# Designing a minibinder for a DUF469 family protein

The target is a DUF469 family protein from Akkermansiaceae.

Target sequence: MKKRLRKKYRVGEFKELCFEFSFDYKGDVAAPECEQFLHAFVEECIEANGLDCEGNITDDSCNIIAKAVDPTQTSEAQRQAVKSWLEARSDVELKSFGELQDAWYASC

Starting binder: QLFFSFQINPETGKYRGHFSSLAGASKEQKKKFLKRYKKKFEEFKKAAEESGMASDEKIKKIIKKQEEMFEKLEKELKSQ

Predicted starting complex, target first:
């Protein structure tokens, strides 16, 4: 397949990777402490590892999709760094942690 | 940089927060994000008013926080 078509269809070297995960936040979602947690998560876990994310948080779950700032470069090392950060937190319980997957066809 | 918004499910009364990292986002991506979440926020305010929840202090606090976040993002976009 020609380079232009690989770029258009996001395959080969242009394949974009993301990973999905979910956890329970043990605090009250409506309390100001939740915002402090989300700031720490985004700054220390996501952005510190060269990632971006989008997610939702409810009383029942927190669901996130993450990818590198250049999503063709999303790596297993970045995925493991996120997992380790979450496992070190006392205010979360990890529920699922997905493999690297094609971001173009991800459900989120 | 964290952006977040909260919504209420009108059938269950449960809160749902939406958030994203904006560090890698272009000015145009930030504008799209802002437009999308402002639309969702107006829907939330309308639902709160229709359900009688707009006078609830917890709901007022959520609305105030959300307005502050939109103002901060809008100010950031204007300074670019």
């Amino acid at each position: 397949m020609k380079k232009r078509l690989r770029k258009k269809y996001r395959v080969g070297e242009f394949k974009e990777l993301c990973f999905e995960f979910s956890f329970d936040y043990k605090g009250d979602v409506a309390a100001p402490e939740c915002e402090q947690f989300l700031h720490a998560f985004v700054e220390e876990c996501i952005e510190a590892n060269g990632l971006d994310c989008e997610g939702n948080i409810t009383d029942d779950s927190c669901n996130i999709i993450a990818k590198a700032v250049d999503p063709t470069q999303t790596s297993e090392a970045q995925r493991q760094a996120v997992k380790s950060w979450l496992e070190a937190r006392s205010d979360v319980e990890l529920k699922s942690f997905g493999e690297l997957q094609d971001a173009w066809y991800a459900s989120c | 940089q964290l952006f977040f918004s909260f919504q209420i499910n009108p059938e269950t009364g449960k809160y749902r927060g939406h958030f994203s990292s904006l560090a890698g986002a272009s000015k145009e991506q930030k504008k799209k994000f802002l437009k999308r979440y402002k639309k969702k926020f107006e829907e939330f305010k309308k639902a709160a008013e229709e359900s009688g929840m707009a006078s609830d202090e917890k709901i007022k606090k959520i609305i105030k926080k959300q307005e502050e976040m939109f103002e901060k993002l809008e100010k950031e976009l204007k300074s670019q």

Every structure and outcome here comes from computation rather than measurement.

## The binder's N-terminus and strands

L2N+K14H alters the binder's N-terminal loop and second strand. The parent, meaning the best design so far, is the starting binder, which has no reliable pose from which to read contacts. How does predicted binding shift, if at all?

It shifts downward. The variant cannot be placed reliably either, so contacts offer no explanation.

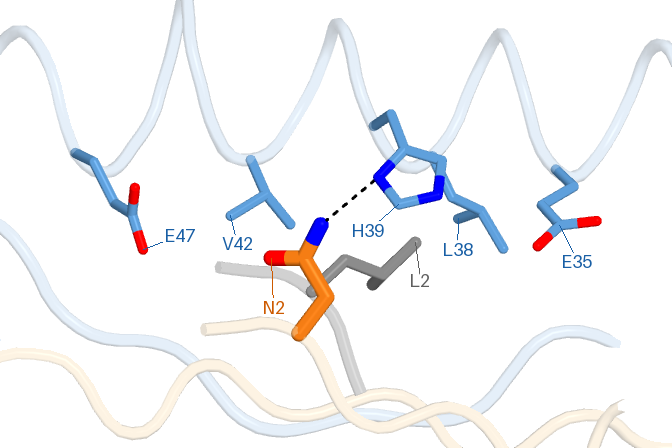
L2N near target L38, H39 and V42, with the old side chain gray, the new one orange and target residues blue. Only one of the repeated predictions is pictured each time, with dashes for its possible hydrogen bonds; the discussion ignores those that don't recur across predictions.

I8L+Y37H changes the binder's first strand and first helix, where neither original residue has known partners. Would one anticipate weaker binding than the parent's?

No, comparable binding is predicted. Neither L8 nor H37 touches the target consistently, which may explain the indifference. The parent stays.

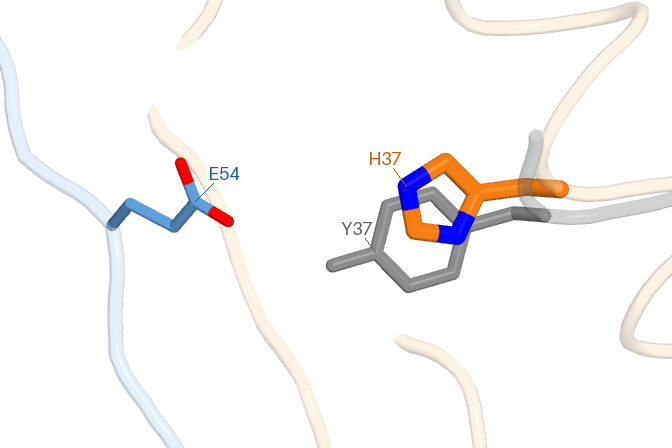
Y37H with target E54.

F19W+S21Y enlarges two side chains on the binder's second strand, again without established contacts. How would you describe its impact on binding?

Negative, the model suggests. The pose remains uncertain, so crowding by the larger rings is only a guess.

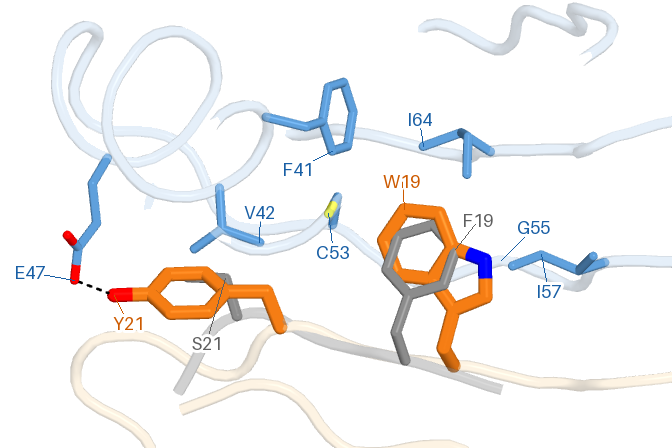
F19W+S21Y among target F41, V42, E47, C53 and I57.

F6L+F19S removes an aromatic ring from each binder strand, neither with a known place on the target. Would you expect it to destabilise the complex?

Yes, the complex is predicted to be less stable. Hydrophobic surface is lost, but without a dependable pose neither substitution can be blamed.

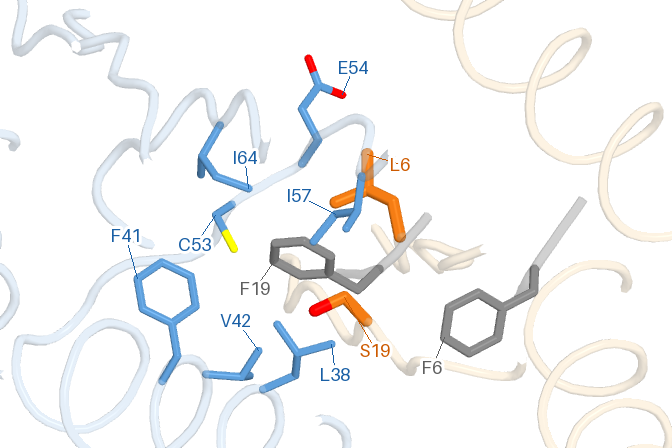
F6L+F19S with target L38, F41, C53, I57 and I64.

R16P+G17S replaces neighbours on the binder's second strand whose partners are also undefined. Which way, if any, does binding move?

Downward, in the prediction, and still no clear pose emerges. Proline lacks a backbone NH and generally suits strands poorly, though this pair does not isolate its effect.

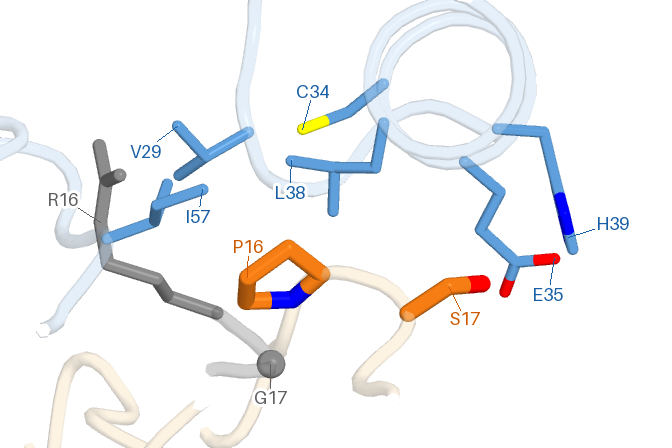
R16P+G17S near target V29, L38 and I57, with the old binder laid onto the new pose.

F6Y+E43K adds a hydroxyl on the binder's first strand and reverses a charge on its first helix. Neither old residue has assignable contacts. Should this variant bind less well than the parent?

No, better binding is predicted, and a well-defined pose appears. Binder Y6 rests against target V29 and A30 and hydrogen-bonds to the V29 backbone, which phenylalanine's side chain cannot do. K43 makes no lasting target contact, but could help indirectly, since this target surface is acidic. Both substitutions enter the new parent.

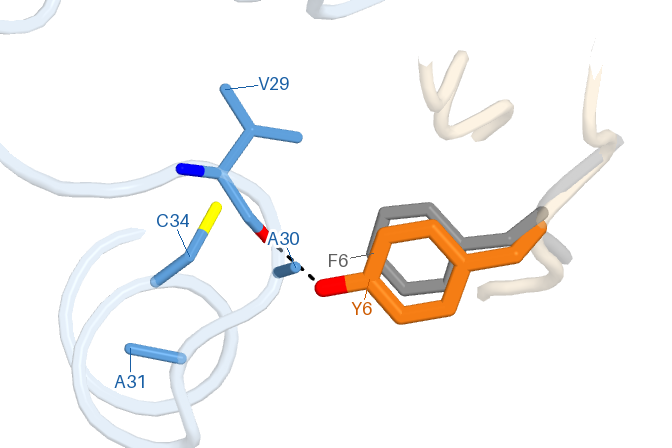
F6Y beside target V29, A30, A31 and C34.

## The target's strand edge and adjoining helix

F19T+R36E alters two kinds of contact. Binder F19 nestles among target L38, F41, C53, G55, N56, I57, C62 and I64, and pairs its backbone with G55. Binder R36, on the first helix, forms a salt bridge with target E54. What is the likely impact on binding?

Strongly negative, by prediction, and the defined pose is lost. Threonine probably leaves the largely hydrophobic pocket underfilled, while glutamate would face a like charge. Either could be responsible.

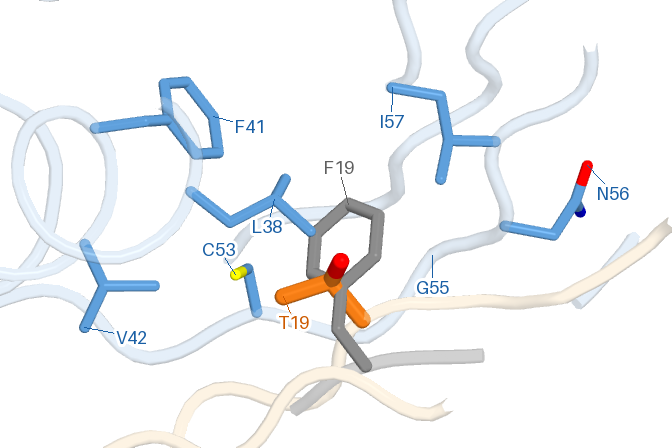
F19T with target L38, F41, C53 and I57, the variant laid onto the parent's pose.

S21L+G24E changes the binder's second strand and the following loop. S21 touches target V42, hydrogen-bonds to E47 and pairs backbones with C53; the G24 backbone bonds to target D52. Would the complex be destabilised?

Yes, severely in the model, with no reliable pose remaining. Leucine cannot reproduce serine's side-chain hydrogen bond, and glutamate would bring negative charge near target D52 while restricting a flexible loop.

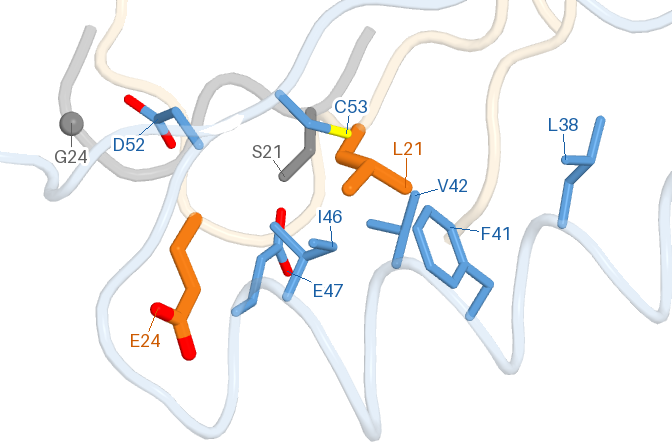
S21L+G24E near target V42, E47, D52 and C53, the variant laid onto the parent's pose.

L2I+F4M keeps both binder positions hydrophobic. L2 lies against L38 and H39 of the target helix, and F4, on the first strand, against target E35 and L38. Does binding shift?

It is predicted to fall sharply, and the binder's placement becomes uncertain. Shape may matter as well as hydrophobicity: isoleucine branches closer to the backbone, and methionine lacks a flat, rigid ring.

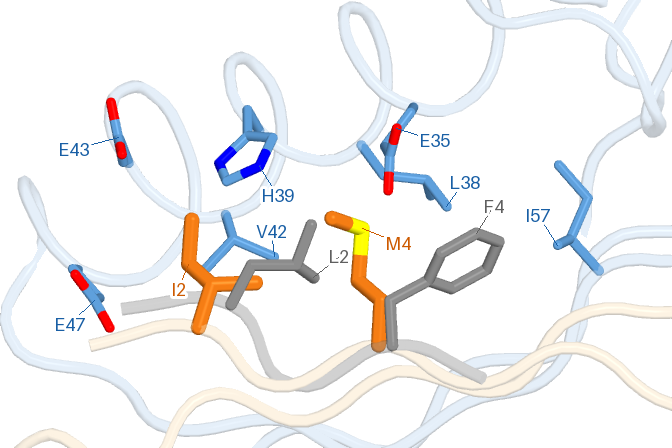
L2I+F4M against target E35, L38 and H39.

Y6F+Q66E removes the hydroxyl from binder Y6, which touches target V29 and A30 and bonds to the V29 backbone. It also puts a charge on the second helix, where binder Q66 grazes target E35. Would one anticipate weaker binding?

Yes, far weaker binding is predicted. The pose is unresolved, as in the starting binder, which also has F6. That fits a role for the hydroxyl, but repulsion between binder E66 and target E35 could contribute too.

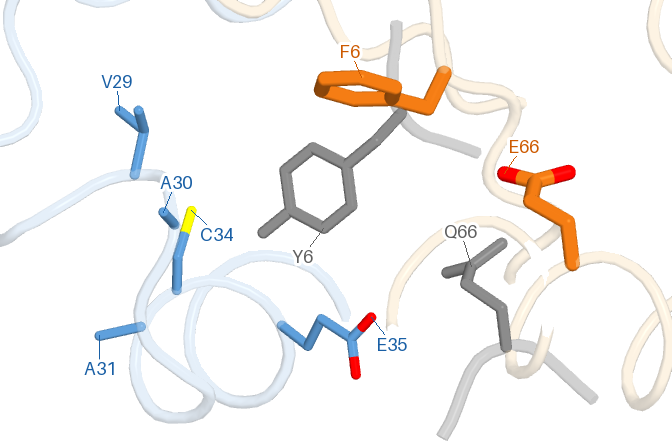
Y6F+Q66E with target V29, A30 and E35.

G17H+A23Y adds rings at two small binder residues. G17 pairs backbones with target I57, while loop residue A23 touches target E47 and bonds through its backbone to D52. How would you describe the effect on binding?

Very negative, according to the model, which finds no dependable pose. A side chain at position 17 may obstruct the close approach of the strands, or tyrosine may fit the loop site poorly.

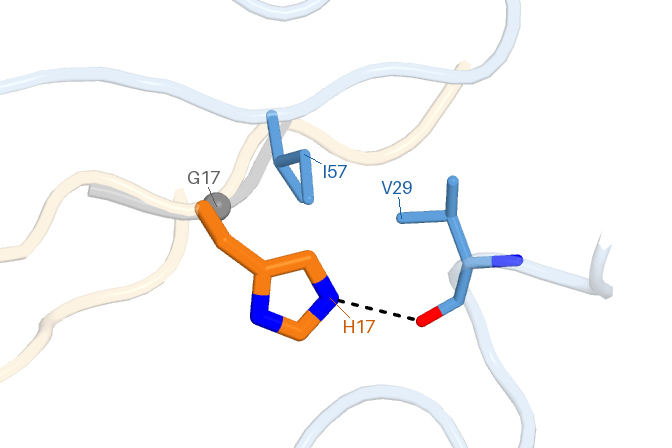
G17H near target V29 and I57.

## The rim and centre of the interface

L22E+A25L changes the loop after the binder's second strand. L22 only brushes target E47 and D52, and A25 only brushes D52. Would you expect a less stable complex?

Yes, a much less stable one is predicted, with no settled pose. Such light contacts do little to explain this. Glutamate may be repelled by the two acidic residues, or the substitutions may reshape the loop.

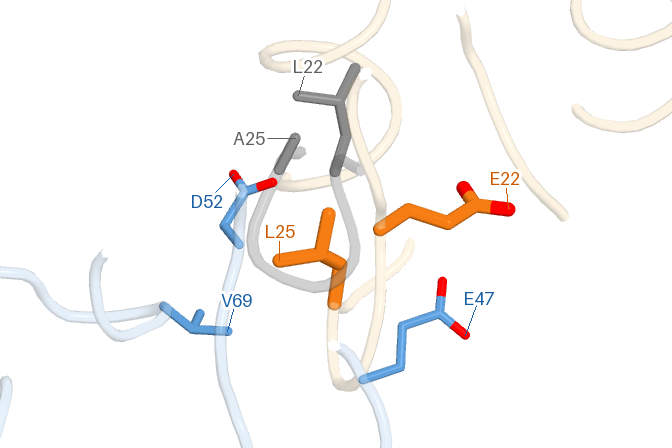
L22E+A25L near target E47, D52 and V69.

F4G+F19Y strips away the binder side chain lying on target E35 and L38, and adds a hydroxyl to binder F19 in the pocket lined by target F41, I57 and I64. What happens to binding?

Predicted binding drops steeply, and the pose becomes unreliable. Glycine gives up packing and may loosen the first strand, while the hydroxyl could be buried without a partner.

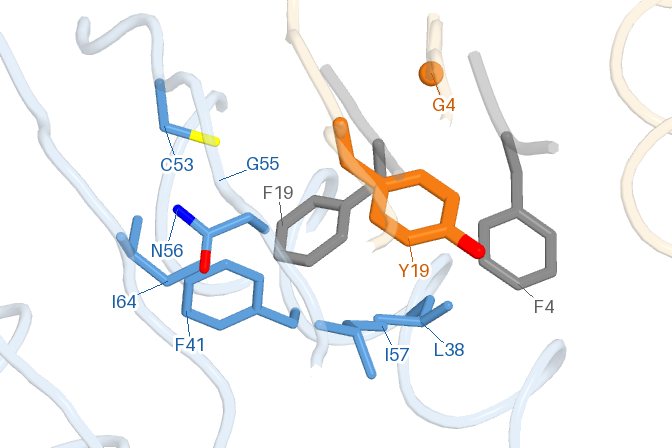
F4G+F19Y with target L38, F41, I57 and I64.

F19T+S21V replaces the binder's pocket-filling ring and the serine that hydrogen-bonds to target E47. Their backbones pair with target G55 and C53, respectively. Should binding be weaker than the parent's?

Yes, far weaker in the prediction, with no trustworthy pose. Both new residues generally favour strands, but that seems not to make up for the missing ring and serine hydroxyl. F19T again comes with a partner, so its own cost is unknown.

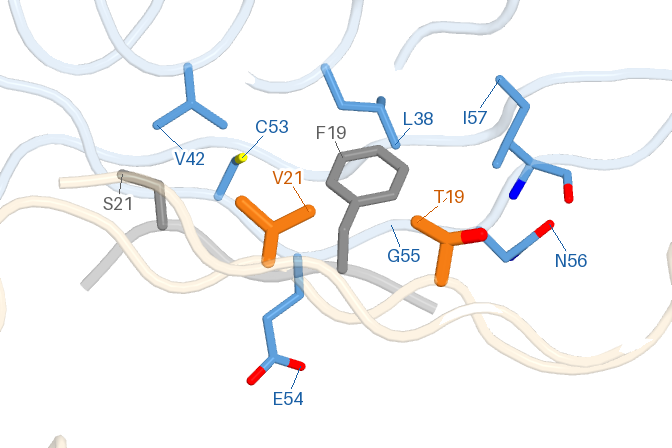
F19T+S21V near target L38, V42, C53 and I57, the variant laid onto the parent's pose.

A23L+K65M alters the binder's loop and second helix. A23 touches target E47 and has a backbone bond to D52, while K65 makes only glancing contact with target P32 and E35. What impact on binding would you expect?

A strongly positive one is predicted. L23 keeps alanine's contacts and also reaches target V69, and M65 lies against target P32, E35 and Q36. Binder K61 now meets target P32, and binder I62 meets A31 and P32. Added nonpolar packing at both sites plausibly explains the gain, though their shares cannot be separated. The earlier tyrosine at position 23 may have been the wrong shape, or been undone by G17H. This variant becomes the parent.

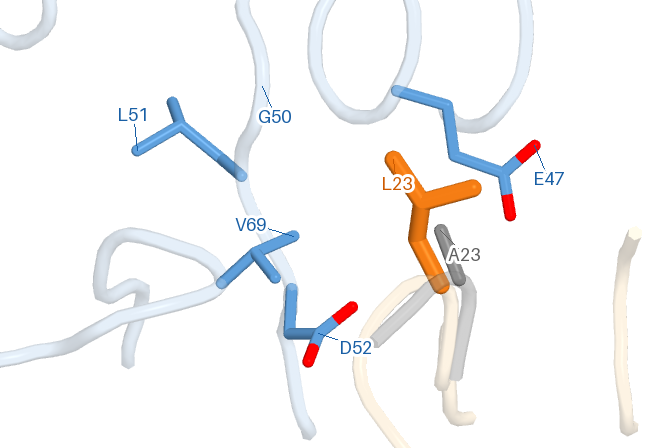
A23L with target E47, D52 and V69.

Q1H+K61R changes the binder's first residue, whose backbone bonds to target E47, and the second-helix lysine resting on target P32. Would it destabilise the complex?

Yes, greatly, by prediction. H1 retains the backbone bond, but R61 trades P32 for a hydrogen bond to the target A30 backbone. Binder F4 loses target E35, I62 loses A31, and K58 loses its salt bridge with D28. Arginine may displace the helix despite preserving the charge.

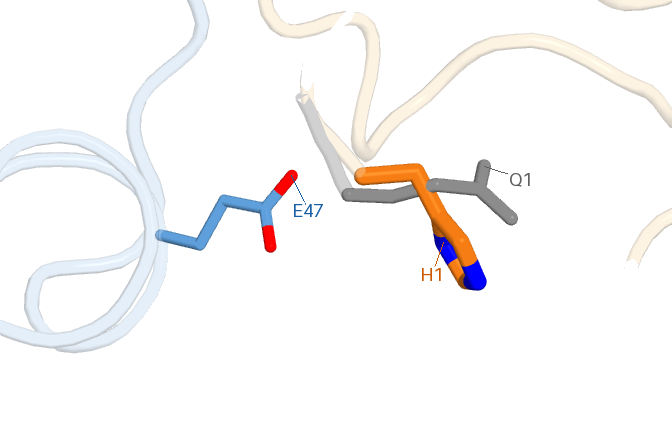
Q1H beside target E47.

S20Q+K61R pairs that same replacement of the lysine on target P32 with a longer side chain at binder S20, which skims target C53 and E54 from the second strand. How does binding shift?

Far downward, in the model. Q20 settles against target E54 and binder K58 gains A30, but R61 only grazes target D28 and A30. Binder I62 loses target A31 and P32, and R16 loses its hydrogen bond to N56. K61R is the common suspect in these two variants, although it is never tested alone.

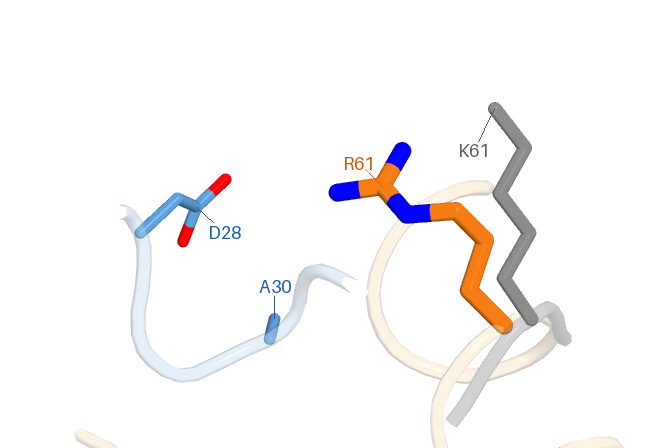
K61R near target D28 and A30, with the old binder laid onto the new pose.

L2T+L22F shortens the binder residue lying on target L38 and H39, and puts a ring at the loop position that lightly touches target E47 and D52. Would one anticipate weaker binding?

Yes, much weaker binding is predicted. T2 touches target V42 instead, and F22 lies on D52 and E54. Meanwhile binder Y6 loses its packing on target V29, F19 loses I57, and R16 loses its bond to N56. The new contacts seem to come at the cost of a poorer fit along the strands.

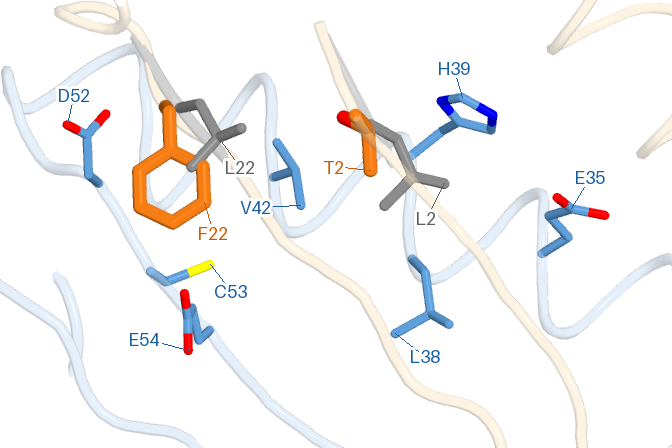
L2T+L22F with target L38, H39, V42, D52 and E54.

## What the target wants from a binder

The best design carries F6Y+E43K+A23L+K65M. It has a well-defined modelled interface and is predicted to bind far better than the starting binder.

Final binder: QLFFSYQINPETGKYRGHFSSLLGASKEQKKKFLKRYKKKFEKFKKAAEESGMASDEKIKKIIKMQEEMFEKLEKELKSQ

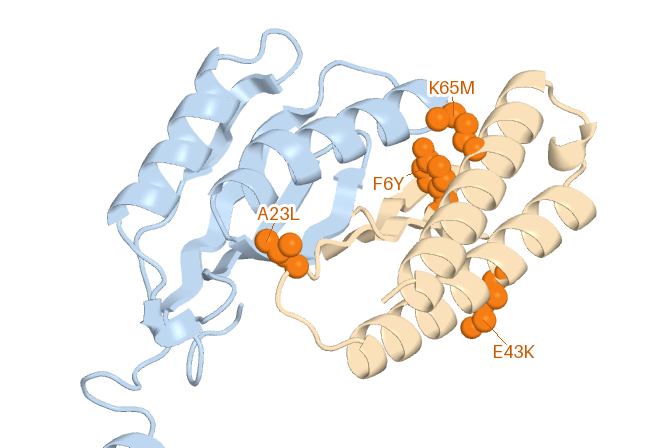
The whole final complex, with the target pale blue, the binder pale orange and side chains that differ from the start as orange spheres.

The predictions favour a binder strand paired with the target's strand edge, through binder G17, F19 and S21 to target I57, G55 and C53. They favour glycine at 17, phenylalanine in the hydrophobic pocket at 19, and a small hydrogen-bonding residue at 21 facing target E47. Binder R16 adds a bond to target N56. In the following loop, leucine at 23 reaches target V69, while the backbones of L23 and G24 hold D52.

Binder L2 and F4 cover the target helix around L38, and tyrosine at 6 offers both a ring and a hydroxyl to target V29. On the second helix, the predictions favour K61, I62 and M65 gathered around target P32, flanked by K58 forming a salt bridge with target D28 and Q66 hydrogen-bonding to E35.

They disfavour variants that put acidic residues near target E35, E47, D52 or E54, replace F19, enlarge G17 or S21, or make seemingly mild swaps such as L2I, F4M and K61R. Because the substitutions all come in pairs, each single-position preference remains an inference.